Nanobody swaps against an iron-molybdenum cofactor biosynthesis protein

The target is a bacterial dinitrogenase iron-molybdenum cofactor biosynthesis domain-containing protein.

Target sequence: MKVAIPIFGPRVSPRFDYAPGLLLFKLEDGKVVESEKFSLQAWDRLQRMQKLHDLGVQTLICGGIDGHSARILSDSGIRVIAWVAGEAEEAMRCFLRGKLRPGVELCPRCRRGQRRGRRFPWE

Starting nanobody, numbered sequentially along the chain: QVQLQESGGGLVQPGGSLRLSCAASGSSISIYVVGWYRQAPGKQREPVAISTSDGVTEYAEPVKGRFTISRDNAQNKVYLQMNSLKPEDTAVYYCWLLDYRRRSESWGQGTQVTVSS

Folding the sequences together gives this model.
């Protein structure tokens, strides 16, 4: 399974359509077996969506995304987990535990087993 | 509903400095991710800098070490200090705010920065 995260530095990019970079994770048996980083700097919105398709992305974890783009991606078979704020590695860890939800702010202190509403305790 | 208004753009020589200001109204910026984007003629809008509600800042690579984002929560303003300006920095600069809880965002109208001799 392939999971993509549009990034700005180490963080999930606040906007999907303007993200300068992309992290691609390959999962086998619920574990990350490979990761790769791509530049998106030269690409417009349509080219970015086509890149996700060409890479075989099955799940997109992103920040803000307009409803039209989210619908296009979902209609093409990509699961979209949007409106995620925080570091990309934290988002990926929460996804692997089945705890990542849309509209969540990732909090490092919440990862230490403390539950907070929309946060992800990872146990 | 948050409304954003930029100011401080203008014409400057290479190597010069400008400070952009963004006044927010309608809500306190203290709980939002705020930032600056720019769009040069014929190019896509791109992120320049962000500031998270918990004080983390991130910068686009071309501006690291030259630009500094800051907030003034008391005056409800966001700033972008731009030093060592280059012709490549010529763009319309947009103040931006993300409310991830409401799944919404706000944009300012933009301010033009032109770096030319």
């Amino acid at each position: 399974m392939k999971v993509a995260i549009p990034i700005f530095g180490p963080r999930v990019s606040p906007r999907f359509d303007y993200a300068p970079g992309l992290l691609l994770f390959k999962l086998e048996d619920g574990k990350v077996v490979e990761s790769e980083k791509f530049s998106l700097q030269a690409w417009d919105r349509l080219q970015r969506m086509q890149k996700l398709h060409d890479l075989g992305v099955q799940t997109l974890i992103c920040g803000g995304i307009d409803g039209h783009s989210a619908r296009i991606l979902s209609d093409s078979g990509i699961r979209v987990i949007a409106w995620v704020a925080g570091e990309a590695e934290e988002a990926m860890r929460c996804f692997l535990r089945g705890k990542l939800r849309p509209g969540v702010e990732l909090c490092p202190r919440c990862r230490r087993g403390q539950r907070r509403g929309r946060r992800f305790p990872w146990e | 509903q948050v409304q954003l208004q930029e100011s401080g753009g203008g014409l400057v020589q290479p190597g010069g400095s400008l400070r952009l200001s963004c006044a927010a109204s309608g809500s306190s910026i203290s709980i939002y991710v705020v930032g600056w984007y720019r769009q040069a003629p014929g190019k896509q809008r791109e992120p320049v800098a962000i500031s998270t509600s918990d004080g983390v800042t991130e910068y686009a690579e071309p501006v690291k070490g030259r630009f500094t984002i800051s907030r003034d929560n008391a005056q409800n303003k966001v700033y972008l200090q731009m030093n060592s300006l280059k012709p490549e920095d010529t763009a319309v600069y947009y103040c931006w705010l993300l409310d991830y809880r409401r799944r919404s965002e706000s944009w300012g109208q933009g301010t033009q920065v032109t770096v030319s001799s």

All structures and binding effects here are computed predictions, not measurements.

The first design makes two CDR2 swaps, T52W/E58W, and is predicted to bind less strongly than the template, meaning the best design so far. Binder E58 lies against target F8, P10 and R11, while T52 grazes R11. With two tryptophans, the nanobody has no reliable placement. Bulk or the loss of an acid near R11 could be responsible.

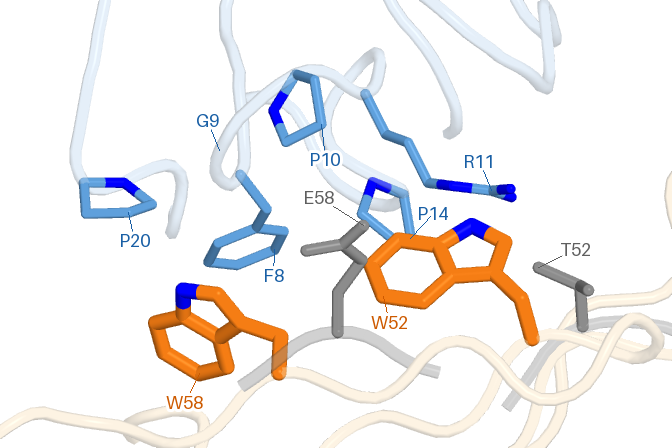
T52W/E58W near target F8, P10 and R11, with old side chains gray, new ones orange and target residues blue. Only one of the repeated predictions is pictured each time, with dashes for its possible hydrogen bonds; the text counts only contacts that most of the models share.

For T52S/Y59R, the computed verdict is detrimental. Binder T52 and Y59 only brush target R11 and F8, respectively, yet the variant cannot be placed with confidence. Such light contacts do not explain the loss.

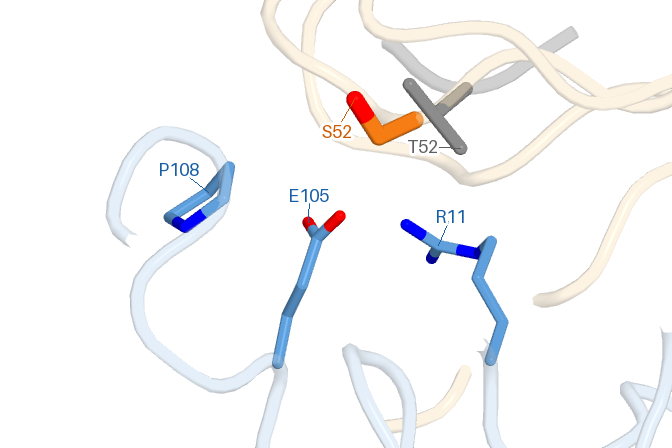
T52S beside target R11, E105 and P108.

With I50L/S104R, predicted affinity is lower than the template's. Binder I50, in CDR2, rests on target F8 and P14, while S104, in CDR3, skims target W83. The new binding geometry is uncertain. Leucine's different branching may fit poorly, but the added arginine could equally be the cause.

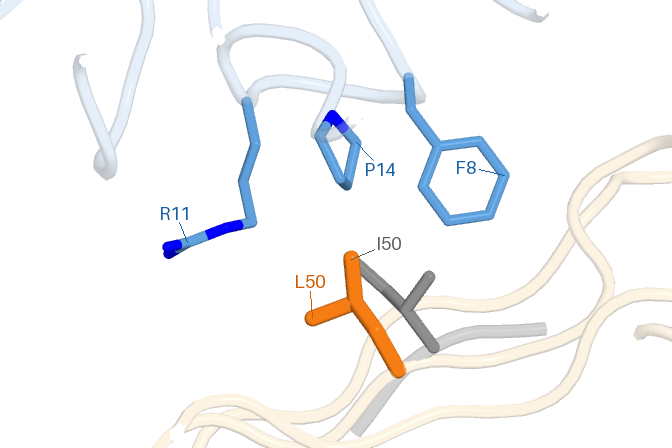
I50L among target F8, R11 and P14.

The I50R/R103Y design is expected to bind far less strongly, and no dependable pose emerges. One swap puts a charge where isoleucine met the nonpolar target F8 and P14. The other removes a CDR3 arginine from target W83, whose ring can attract a positive side chain. Either could be costly.

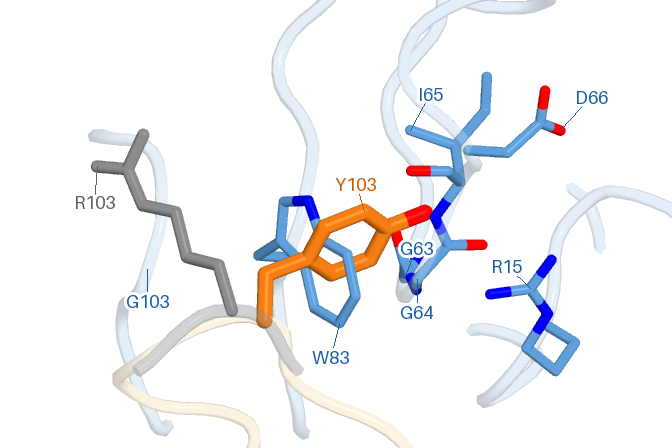
R103Y laid onto the template's pose, near target R15, D66 and W83.

The single CDR3 swap Y100W is modelled as detrimental. The tyrosine sits against target A85, whereas the tryptophan variant finds no convincing fit. The larger double ring may be more than this site accommodates.

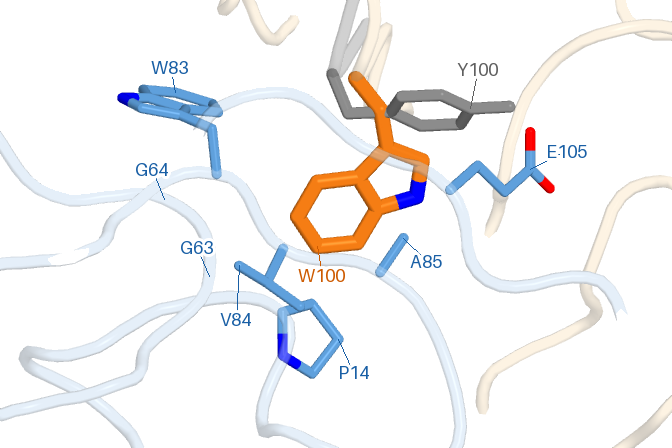
Y100W near target W83, V84 and A85.

With V33H, in CDR1, predicted affinity is higher, and this design becomes the template. Valine has no steady contact, while histidine just reaches target A85 and E105. A polar ring may suit that acidic neighbor, but the contacts explain little, especially as binder W96 loses its packing with target R15, and binder L98 with target P14.

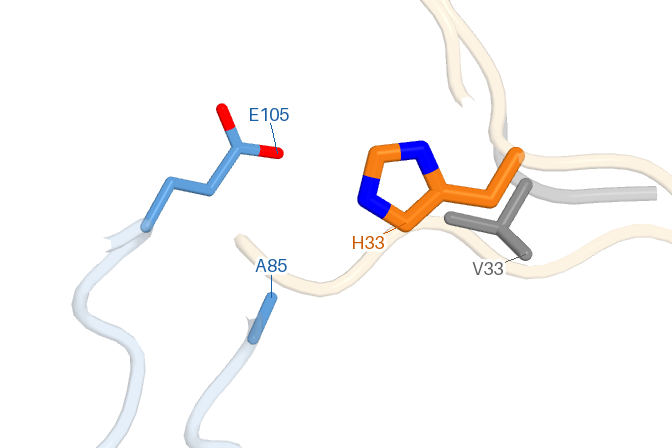
V33H beside target A85 and E105.

The T52E/G55D design is predicted to bind more strongly than the template, so both swaps are carried forward. Where threonine only grazed target R11, E52 lies against it and forms a salt bridge. D55 lightly meets target R112, where glycine had no steady partner. Nearby, binder D54 also gains a salt bridge to R11, V56 settles against that arginine, and E58 reaches target G9. An acidic CDR2 seems to complement this basic patch, though the two swaps share the credit.

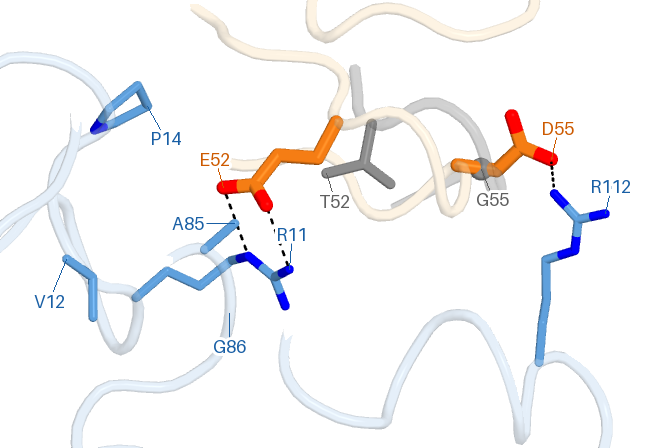
T52E/G55D with target R11, V12 and R112.

For Y100I/R103I, the computed verdict is strongly detrimental. In the current template, binder Y100 covers target W83, V84 and A85 and hydrogen-bonds to the V84 backbone, while binder R103 leans on W83. The variant has no trustworthy pose. Short, branched isoleucines probably cannot cover the same surface.

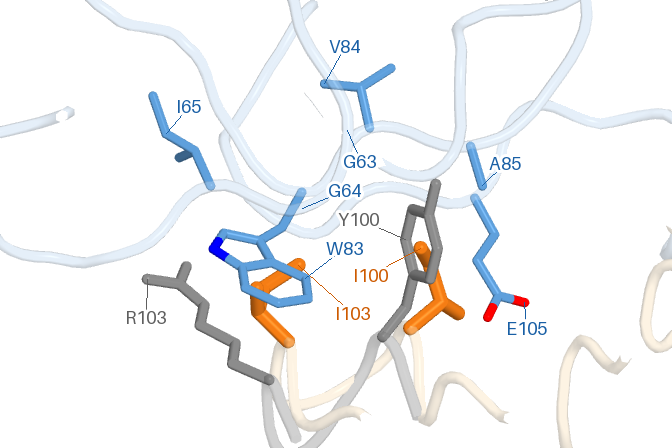
Y100I/R103I laid onto the template's pose, near target W83, V84 and A85.

With E52L/L98M, modelled affinity is lower. Binder L52 still touches target R11, but the salt bridges from both positions 52 and 54 disappear. In CDR3, M98 keeps target W83 but loses P14, which L98 reaches in this template. Binder H33 gains a hydrogen bond to target E105, binder E58 trades target G9 for R11, and binder W96 leaves target R15. Lost charge pairing is a plausible cause, although the methionine may contribute.

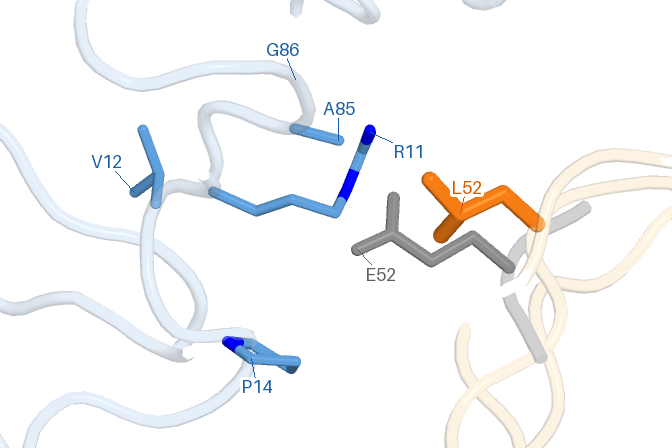
E52L near target R11, V12 and P14.

The E52I/R103Y design is expected to bind far less strongly than the template. It gives up both the salt bridge from binder E52 to target R11 and the arginine lying on target W83, and its placement is unresolved. All the designs replacing R103 so far fare much worse, but each carries a second swap.

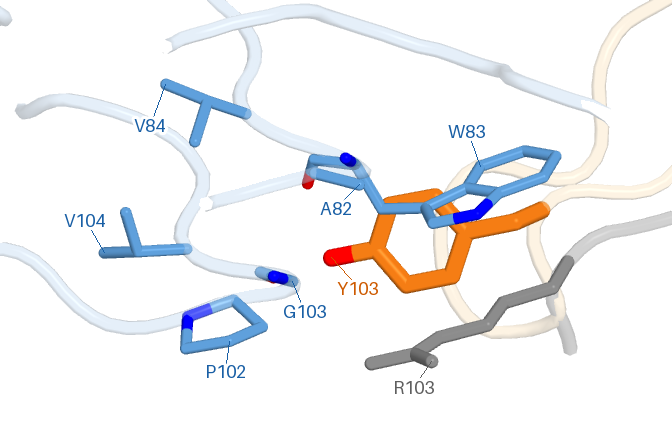
R103Y laid onto the template's pose, near target A82, W83 and V84.

E52R alone is computed to be strongly detrimental. It replaces the acid paired with target R11 by another arginine, leaving no reliable pose. Repulsion between like charges is the natural inference, perhaps compounded by the longer side chain.

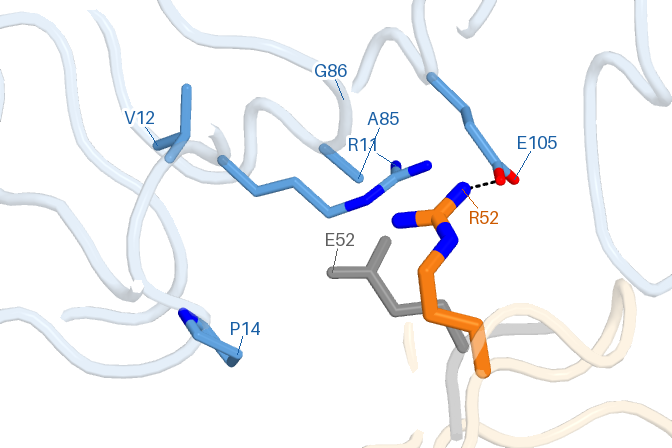
E52R near target R11, V12 and P14.

With D55G/Y100S, predicted affinity is lower. Returning binder position 55 to glycine removes its light touch on target R112. Binder S100 hydrogen-bonds to target E105 but gives up the tyrosine's backbone bond and its spread over target W83, V84 and A85. New contacts from binder H33 to target A85 and binder E58 to target R11 apparently do not compensate.

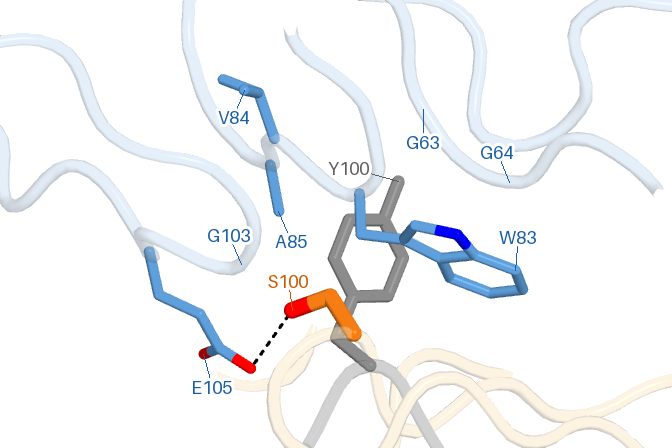
Y100S near target W83, V84, A85 and E105.

The I50V design is predicted to bind about as strongly as the template, which keeps I50. Valine meets target F8 and P14 just as isoleucine does, suggesting that a slightly smaller beta-branched side chain is enough here.

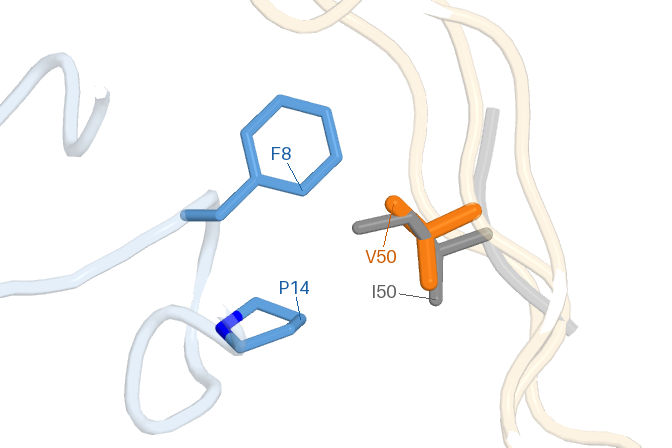
I50V beside target F8 and P14.

For D55I/Y100E, the modelled verdict is detrimental. Binder I55 loses touch with target R112, and E100 replaces the aromatic contacts with a negative charge close to target E105. The nanobody shifts, and its D54 loses the salt bridge to target R11. Acid seems to suit this region less than the R11 patch, though the paired swaps leave the cause open.

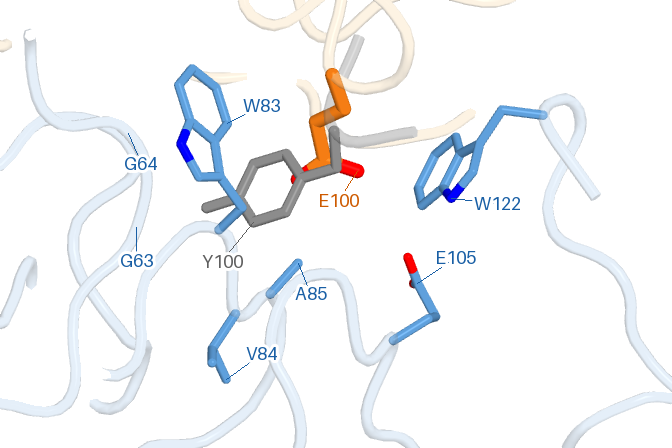
Y100E near target W83, A85 and E105.

With V56S, in CDR2, expected affinity is lower. Valine rests against target R11, whereas serine hydrogen-bonds to it, and binder S53 gains a hydrogen bond to target E105. Nonpolar contact with the arginine may be worth more than these bonds, which must compete with water.

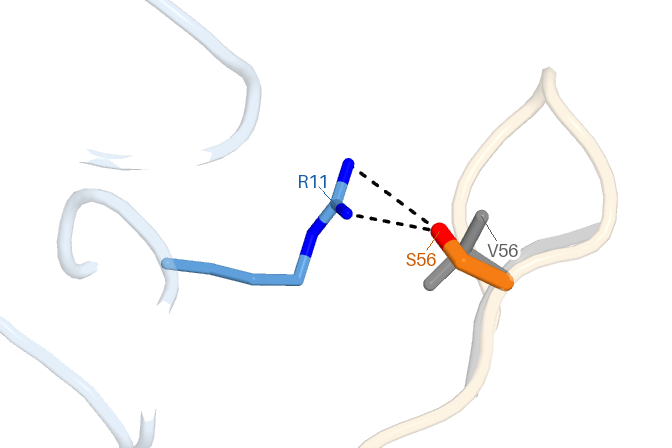
V56S beside target R11.

The D99N/Y100F design is predicted to bind more strongly, and both CDR3 swaps are kept. Binder D99 brushed target W83, while N99 has no steady contact. F100 still covers target W83, V84 and A85 without the tyrosine's hydrogen bond, so the ring appears to matter more than the hydroxyl. The gain could come from the less polar ring, the removed charge or both.

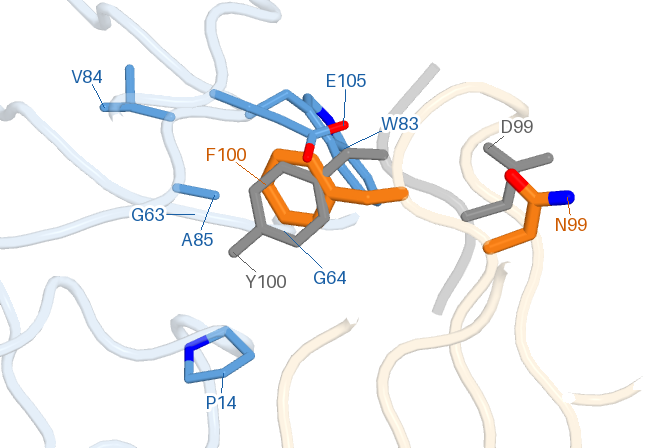
D99N/Y100F near target W83, V84, A85 and E105.

The best design overall is V33H/T52E/G55D/D99N/Y100F. It is predicted to bind far better than the start, with moderate confidence in the modelled interface.

Final sequence: QVQLQESGGGLVQPGGSLRLSCAASGSSISIYHVGWYRQAPGKQREPVAISESDDVTEYAEPVKGRFTISRDNAQNKVYLQMNSLKPEDTAVYYCWLLNFRRRSESWGQGTQVTVSS

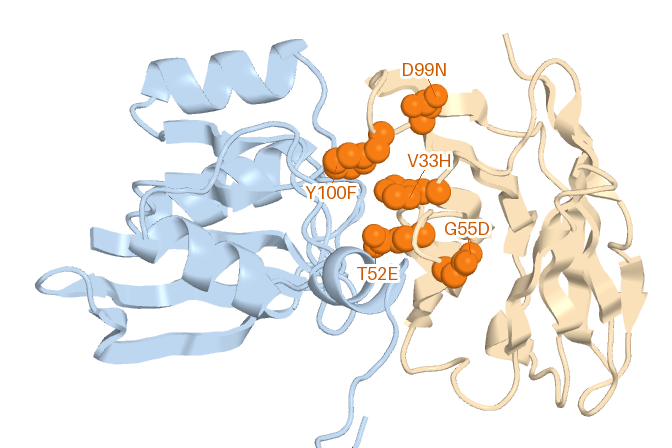
The final complex, with the target pale blue, the binder pale orange and the side chains changed from the start as orange spheres.

The predictions favor a binder that surrounds target R11 with acids at positions 52 and 54 and a nonpolar side chain at 56. D55, near target R112, accompanies that gain but is never tested alone. They also favor isoleucine or valine at binder position 50 against target F8 and P14, histidine at 33, and a single aromatic ring at 100 over target W83, V84 and A85, with binder L98 and R103 retained against W83.

Other contacts persist without being probed by swaps: binder Y37, R45, P47 and W107 gather around target Y18, binder Q44 meets target D44, and binder W96 and E105 engage target R15, the latter through a salt bridge. The clearest things to avoid in the binder are arginine at 52, serine at 56 and tryptophan at 100. Paired swaps also argue, less directly, against arginine at 50, a small or acidic residue at 100, and replacing R103.